# Fitting a nanobody to a helical patch on a GlxA family regulator

An exposed tryptophan, a few small nonpolar side chains, a glutamate and an arginine lie close together on this mostly helical site. A binder has to cover the greasy surface while giving the charged groups partners to replace the water they lose. The target is a bacterial GlxA family transcriptional regulator with an amidase domain, and the sequence used may represent just one of its domains.

Target sequence: MSAVGITPATWVEEARVSAARHLLEQGSEAPKQVAAHCGFADADVLRRAFVRHVGVTPAEYRKRFATISE

Starting nanobody: QVQLQESGGGLVMTGGSLRLSCAVSGRTFSILAVAWFRQAPGKEREFVSGMSWLSGSTYSADSVKDRFTISRDKTKNTVYLQMNSLKPEDTAVYYCAAMLATGPGLGVRPEDYDYWGQGTQVTVSS

In silico complex, binder last:
Amino acid sequence: MSAVGITPATWVEEARVSAARHLLEQGSEAPKQVAAHCGFADADVLRRAFVRHVGVTPAEYRKRFATISE
Amino acid sequence: QVQLQESGGGLVMTGGSLRLSCAVSGRTFSILAVAWFRQAPGKEREFVSGMSWLSGSTYSADSVKDRFTISRDKTKNTVYLQMNSLKPEDTAVYYCAAMLATGPGLGVRPEDYDYWGQGTQVTVSS
């Protein structure tokens, strides 16, 4: 399909970021482990994708969530 | 480690509606997405509609996006495909499939999916 519109890659990327959010909320796995479990090539790829969809870094997200859930 | 079982197929007239169900069980926490595929006689399996397991966001093939809706009942771990305004060309075996988070693909090819149901026949008559 055209790279201009909504693509399967964009849909799957959102799905991987959603899985990463879930892992960040549940535990203390390092970014490398979170990336691997969610199908990202490395932690930097995860970080960039996460910021695109969530608006903050994985580390910042975890800090904010940990403060709330304690 | 994930099991999928489709139901709800059958014979329906052109213009009619049908709802397919896919019961998902096993280690569901590892699922990235669930999607419906279909295969008509003599054709390759083709992507129909998919849903992100955790967020619920969806993606559908252009040929069905205005007529088919994928949805999920989280309490039952069941994914549905509501098919409206059915046409004879929708006749096919419909498969439910699950893609794991660590899977390598873009989510629209059969080889991107790790677990498959047995399929359910949908026949749309004139």

All structures and binding changes here are computed, not measured. Residues are numbered sequentially along each chain, not by an antibody convention.

In the starting model, the binder's CDR2 runs along the target from I6 to H22, while binder residues A33, F47 and Y59 surround target W11. The binder's CDR3 hydrogen bonds to target R16 through its backbone. Each variant adds one mutation to the incumbent, the best design so far, and is compared with it.

## CDR2 along the target helix

L54Q seems, in the model, to enhance affinity. Leucine rests against target S18 and H22, and glutamine keeps those contacts. No new hydrogen bond appears, but an amide plausibly suits these polar neighbors better than a hydrocarbon does. This variant becomes the incumbent.

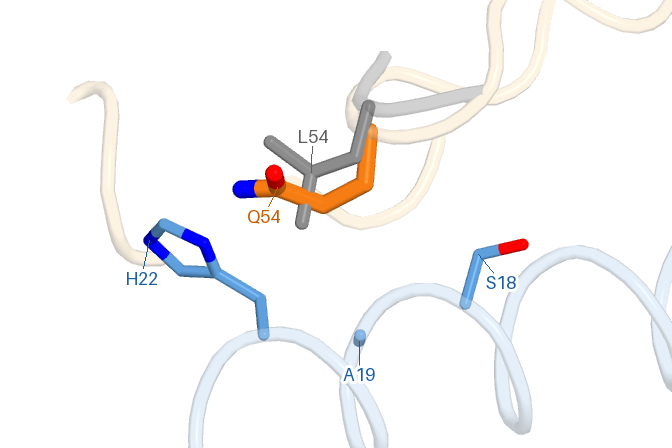
L54Q beside target S18, A19 and H22, with the old side chain in gray, the new one in orange and target residues in blue. Throughout, dashed lines are the polar contacts of just the one model drawn; a bond that most other predictions lack is treated as absent in the text.

M51I leaves the binder's predicted hold on the target about as it was. Methionine and isoleucine both only graze target W11, so the exchange alters little at the interface. The incumbent keeps M51.

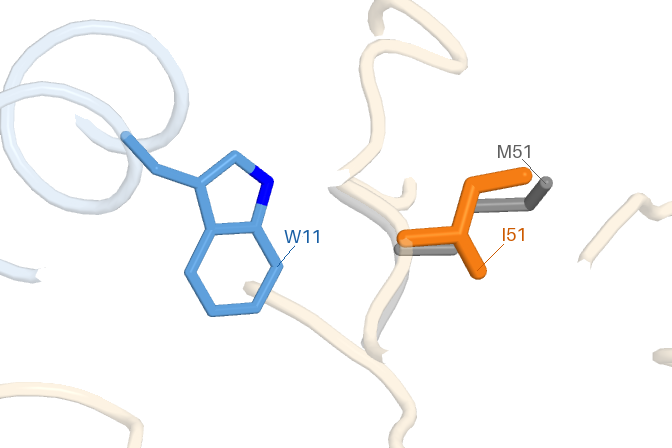
M51I near target W11.

The computed outcome for S55H, relative to the incumbent, is a large loss. The serine hydrogen bonds to target E14, whereas the histidine variant cannot be placed reliably on the target. A short hydroxyl group is a good partner for a carboxylate, and a ring may be unable to reproduce its geometry.

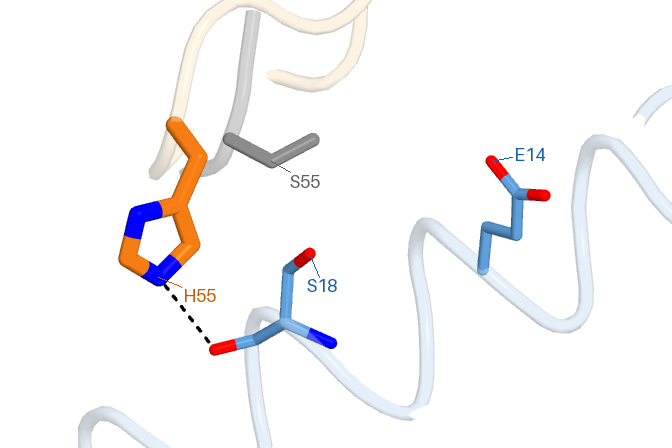
S55H with target E14 and S18.

## Around the target's proline and tryptophan

In simulations of the complex, the Y59W variant is predicted to bind far less favorably than the incumbent. Tyrosine lies across target I6, T7, P8 and W11, and with tryptophan no dependable arrangement emerges. Aromatic character alone appears insufficient, perhaps because the wider indole does not fit the same space.

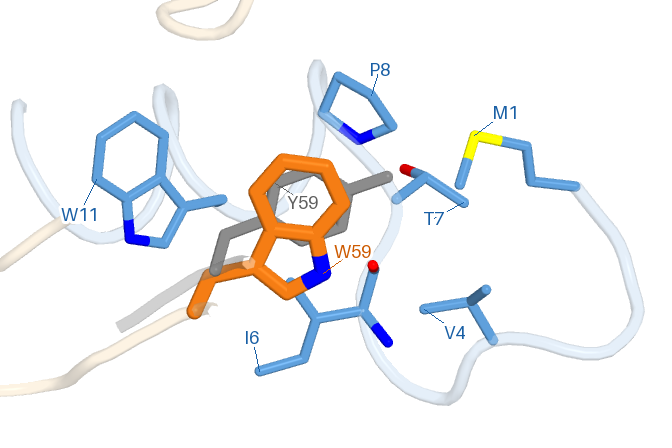
Y59W with target I6, T7, P8, W11 and nearby residues.

V108F gives a worse predicted binder. In CDR3, valine touches target P8, and phenylalanine reaches W11 as well. However, the backbone hydrogen bond between binder S57 and target W11 disappears. The added bulk seems to gain its contact at the expense of a more useful one.

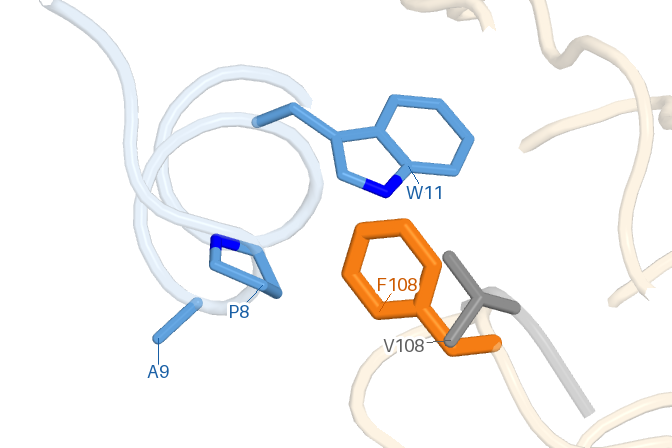
V108F with target P8, A9 and W11.

## CDR2 and the middle of the site

Bearing S52D, the binder is predicted to bind much less strongly. Serine sits against target A15, and the aspartate variant has no trustworthy binding geometry. A carboxylate would probably be costly to bury against alanine, especially with the target's negative E14 nearby.

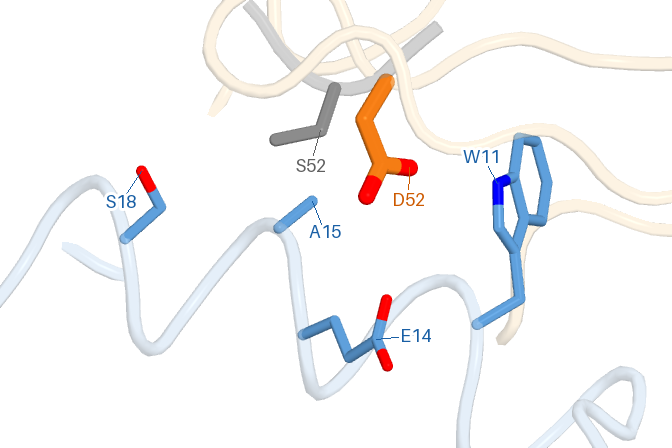
S52D with target W11, E14, A15 and S18.

S55Y seems to diminish modelled affinity sharply. Tyrosine has a hydroxyl, like the serine that bonds to target E14, yet the model finds no convincing complex. That hydroxyl sits at the far end of a rigid ring, probably too far out to do the same job.

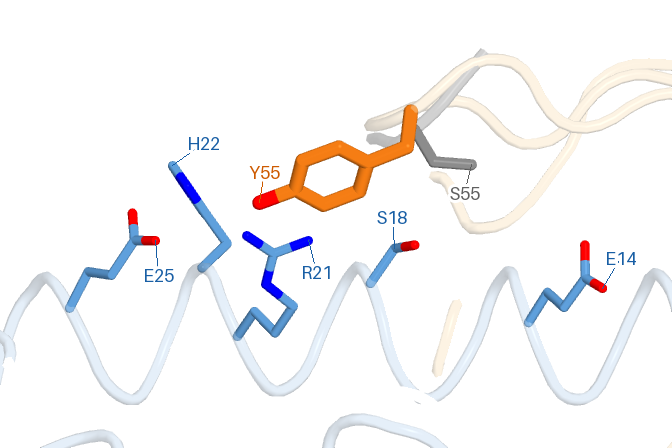
S55Y with target E14, S18, R21, H22 and E25.

Y59N leaves the computed hold far looser than the incumbent's. The tyrosine's broad contact with target I6, T7, P8 and W11 gives way to an uncertain placement. Asparagine is presumably too small and polar to cover that surface. Together with Y59W, this suggests a need for tyrosine's particular size and shape.

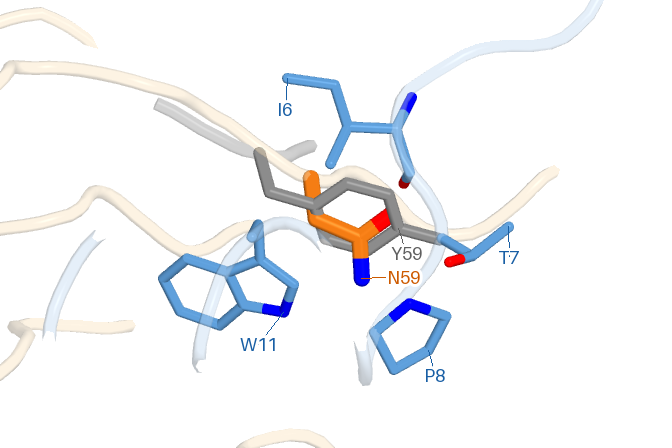
Y59N with target I6, T7, P8 and W11.

For S52G, the predicted outcome is a loss. Where serine nestles against target A15, glycine only skims A15 and W11. Binder S57 gains packing against target E14 but loses its backbone hydrogen bond to W11. Binder S55 also loses its bond to target E14, and binder Q54 its contact with target S18. The serine therefore seems to help keep its whole loop in register.

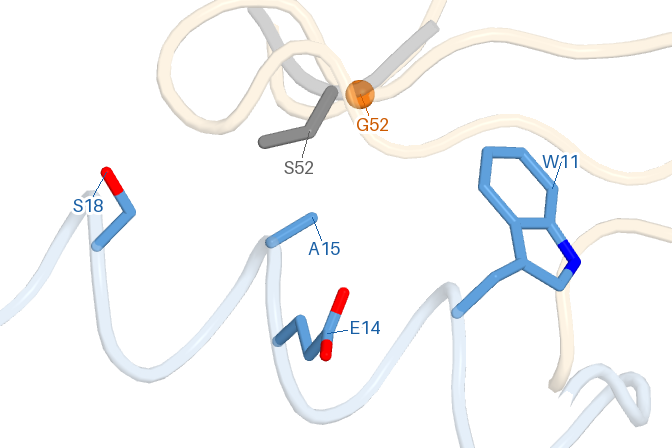
S52G with target W11, E14, A15 and S18.

In simulations, the S57F variant is predicted to bind less favorably than the incumbent. Serine makes a backbone hydrogen bond to target W11 and also bonds to E14. Phenylalanine trades these for packing against target I6, W11 and E14, which apparently does not repay the cost of depriving a carboxylate of a partner.

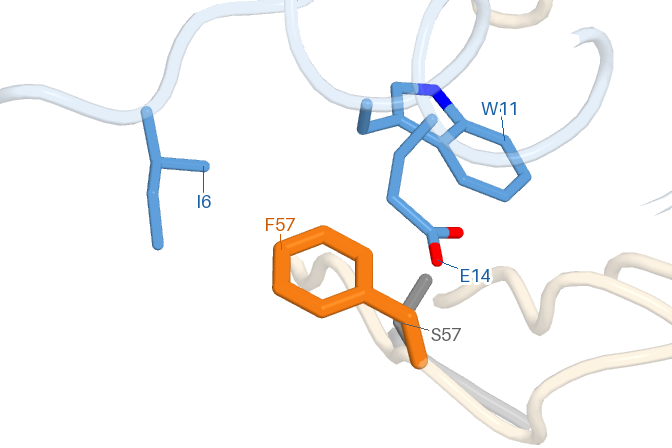
S57F with target I6, W11 and E14.

## CDR1 and CDR2 on the helix face

L32G yields a far worse binder in the model. The CDR1 leucine leans on target A15 and R16, and without it the complex cannot be predicted with confidence. Glycine removes nonpolar surface and makes the backbone more flexible, and either effect could contribute.

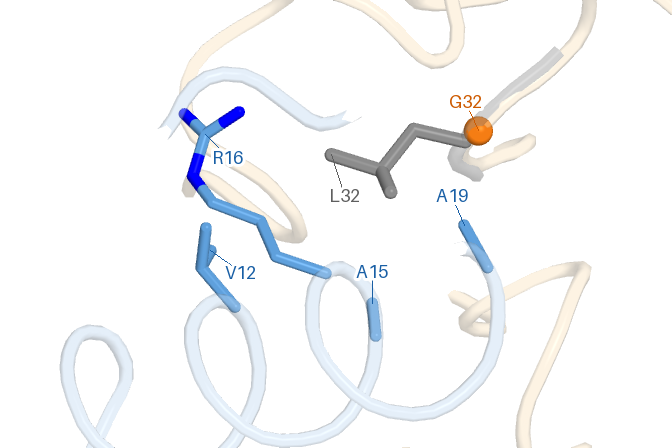
L32G, laid onto the earlier design's pose, with target V12, A15, R16 and A19.

With G50I, the binder is expected to bind less strongly. Glycine hardly reaches target W11, whereas isoleucine presses against it. Binder S52 gains contact with W11 too, and binder Q54 gains a hydrogen bond to target H22. In exchange, target W11 loses its contact with binder F47 and its backbone hydrogen bond with binder S57, while binder Y59 parts from target T7. The branched side chain may overfill the gap and shift its neighbors.

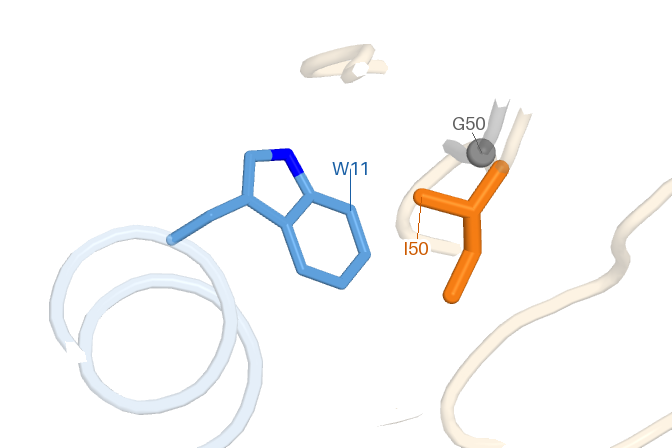
G50I beside target W11.

S52V appears to cut predicted affinity greatly. The serine's contact with target A15 is replaced by no reliable fit. Valine is uncharged and only modestly larger, which suggests that this position has little spare room, needs the hydroxyl, or both.

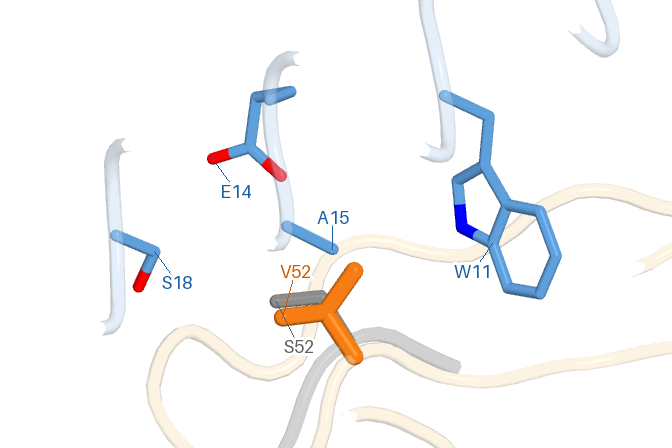
S52V with target W11, E14, A15 and S18.

G50S leaves the modelled hold tighter than the incumbent's. Serine settles against target W11, which glycine only brushes, and binder L106 gains contact with target P8. Binder F47 loses touch with W11, as it does in G50I, but here binder S57 keeps its backbone hydrogen bond. A small side chain seems to fill the gap without disturbing the loop. The new incumbent carries L54Q and G50S.

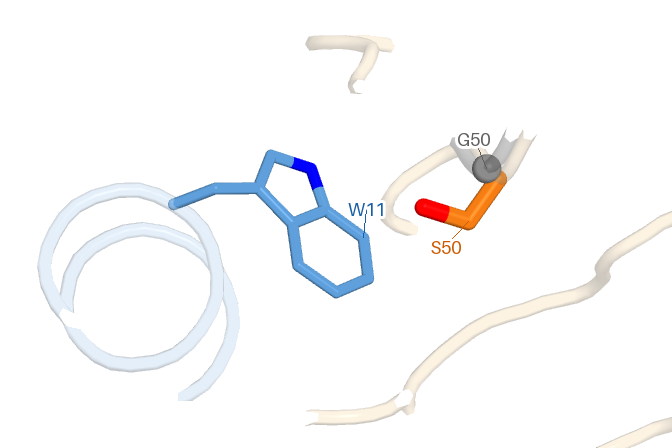
G50S beside target W11.

The computed result for S55D, against this new incumbent, is a loss. Aspartate gives up the serine's hydrogen bond to target E14 and instead touches and bonds to target S18. Binder S57 loses its bond to E14 as well. Repulsion between the carboxylates is a likely cause.

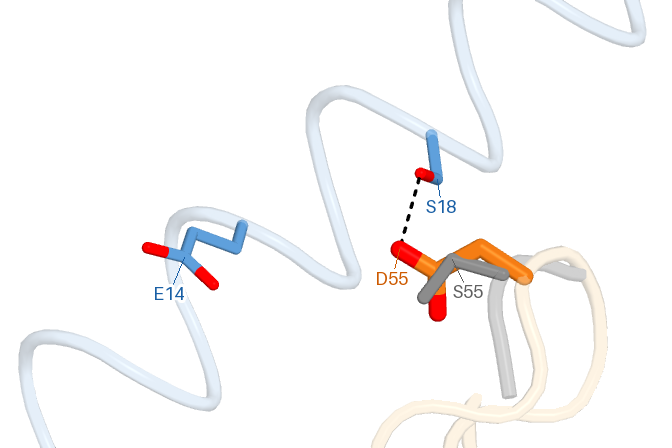
S55D with target E14 and S18.

In the simulated complex, the S52R variant is expected to bind far less favorably. A long, charged side chain replaces the serine against target A15, and no credible docking results. Since aspartate also fares badly, crowding or the burial of charge is a likelier explanation than the sign of that charge.

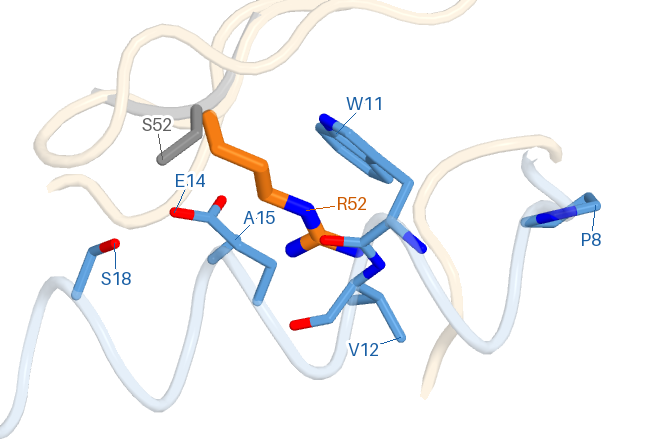
S52R, laid onto the earlier design's pose, with target residues including W11, E14 and A15.

## The CDR3 backbone and the base of CDR2

G103S makes a better predicted binder. Glycine and serine form the same backbone hydrogen bond to target R16, so the contacts do not explain the gain. One possibility is that serine restricts the loop's motion and lowers the cost of ordering it. G103S joins L54Q and G50S in the incumbent.

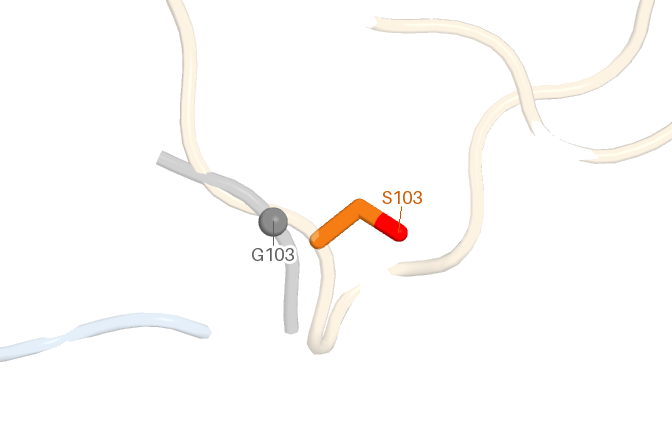
G103S, with no target residue close enough to be drawn.

Carrying the reversion S50G, the binder is predicted to bind less strongly. Glycine again makes only glancing contact with target W11, and binder F47 regains its contact there. That recovery apparently does not compensate, which supports the value of S50 even with G103S present. The serine stays.

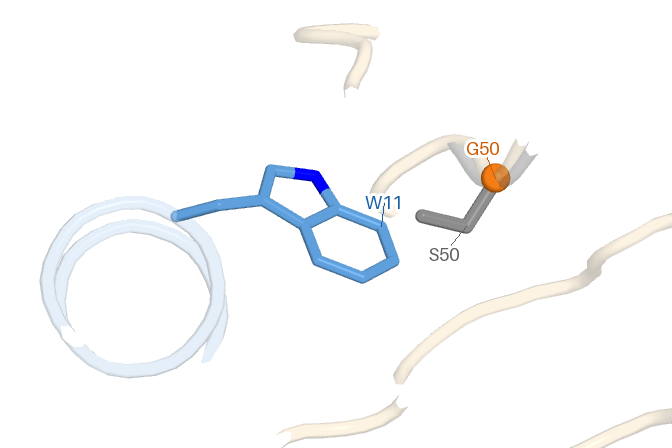
S50G beside target W11.

S52H seems to lower computed affinity severely. With a ring in place of the serine that meets target A15, the binder has no well-defined position on the target. Every larger residue tried here does much worse, and glycine does worse too, pointing to a serine-sized space.

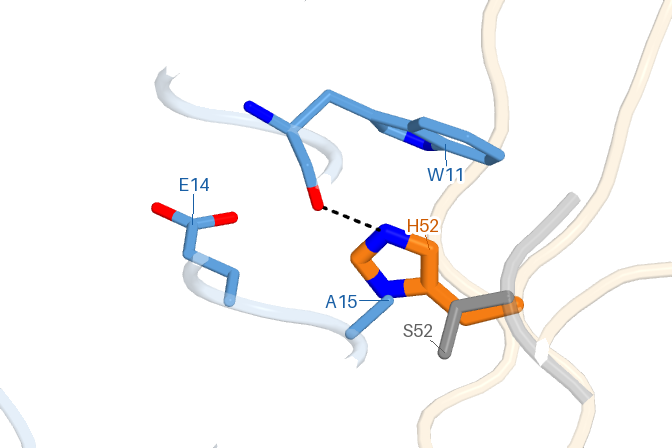
S52H with target W11, E14 and A15.

## The whole interface

The best design carries G50S, L54Q and G103S. It is predicted to bind far better than the starting nanobody, although confidence in its modelled interface is only moderate. It also shows a hydrogen bond between the backbones of binder A101 and target G39, which cannot be assigned to any one mutation.

Final sequence: QVQLQESGGGLVMTGGSLRLSCAVSGRTFSILAVAWFRQAPGKEREFVSSMSWQSGSTYSADSVKDRFTISRDKTKNTVYLQMNSLKPEDTAVYYCAAMLATSPGLGVRPEDYDYWGQGTQVTVSS

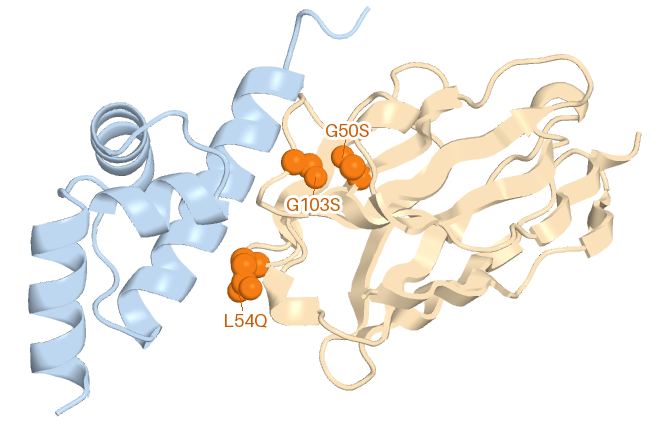
The final complex, with the target in pale blue, the binder in pale orange and the side chains that differ from the start as orange spheres.

The predictions favor a binder that meets target W11, E14 and A15 with small, uncharged side chains. In the binder, serines at 50 and 52 supply close packing, and serines at 55 and 57 supply hydrogen bonds to the glutamate. Larger residues flank them: tyrosine at 59 covers target I6 through P8 and W11, leucine at 32 covers target A15 and R16, and glutamine at 54 is preferred to leucine beside target S18 and H22. CDR3 holds target R16 through its backbone, with serine favored over glycine at 103 and valine over phenylalanine at 108.

The predictions disfavor bulk at binder positions 50, 52, 55 and 57, negative charge near target E14, and stripping the side chain from binder position 32 or 52. They also argue against extra packing that costs the hydrogen bonds between CDR2 and target W11 or E14.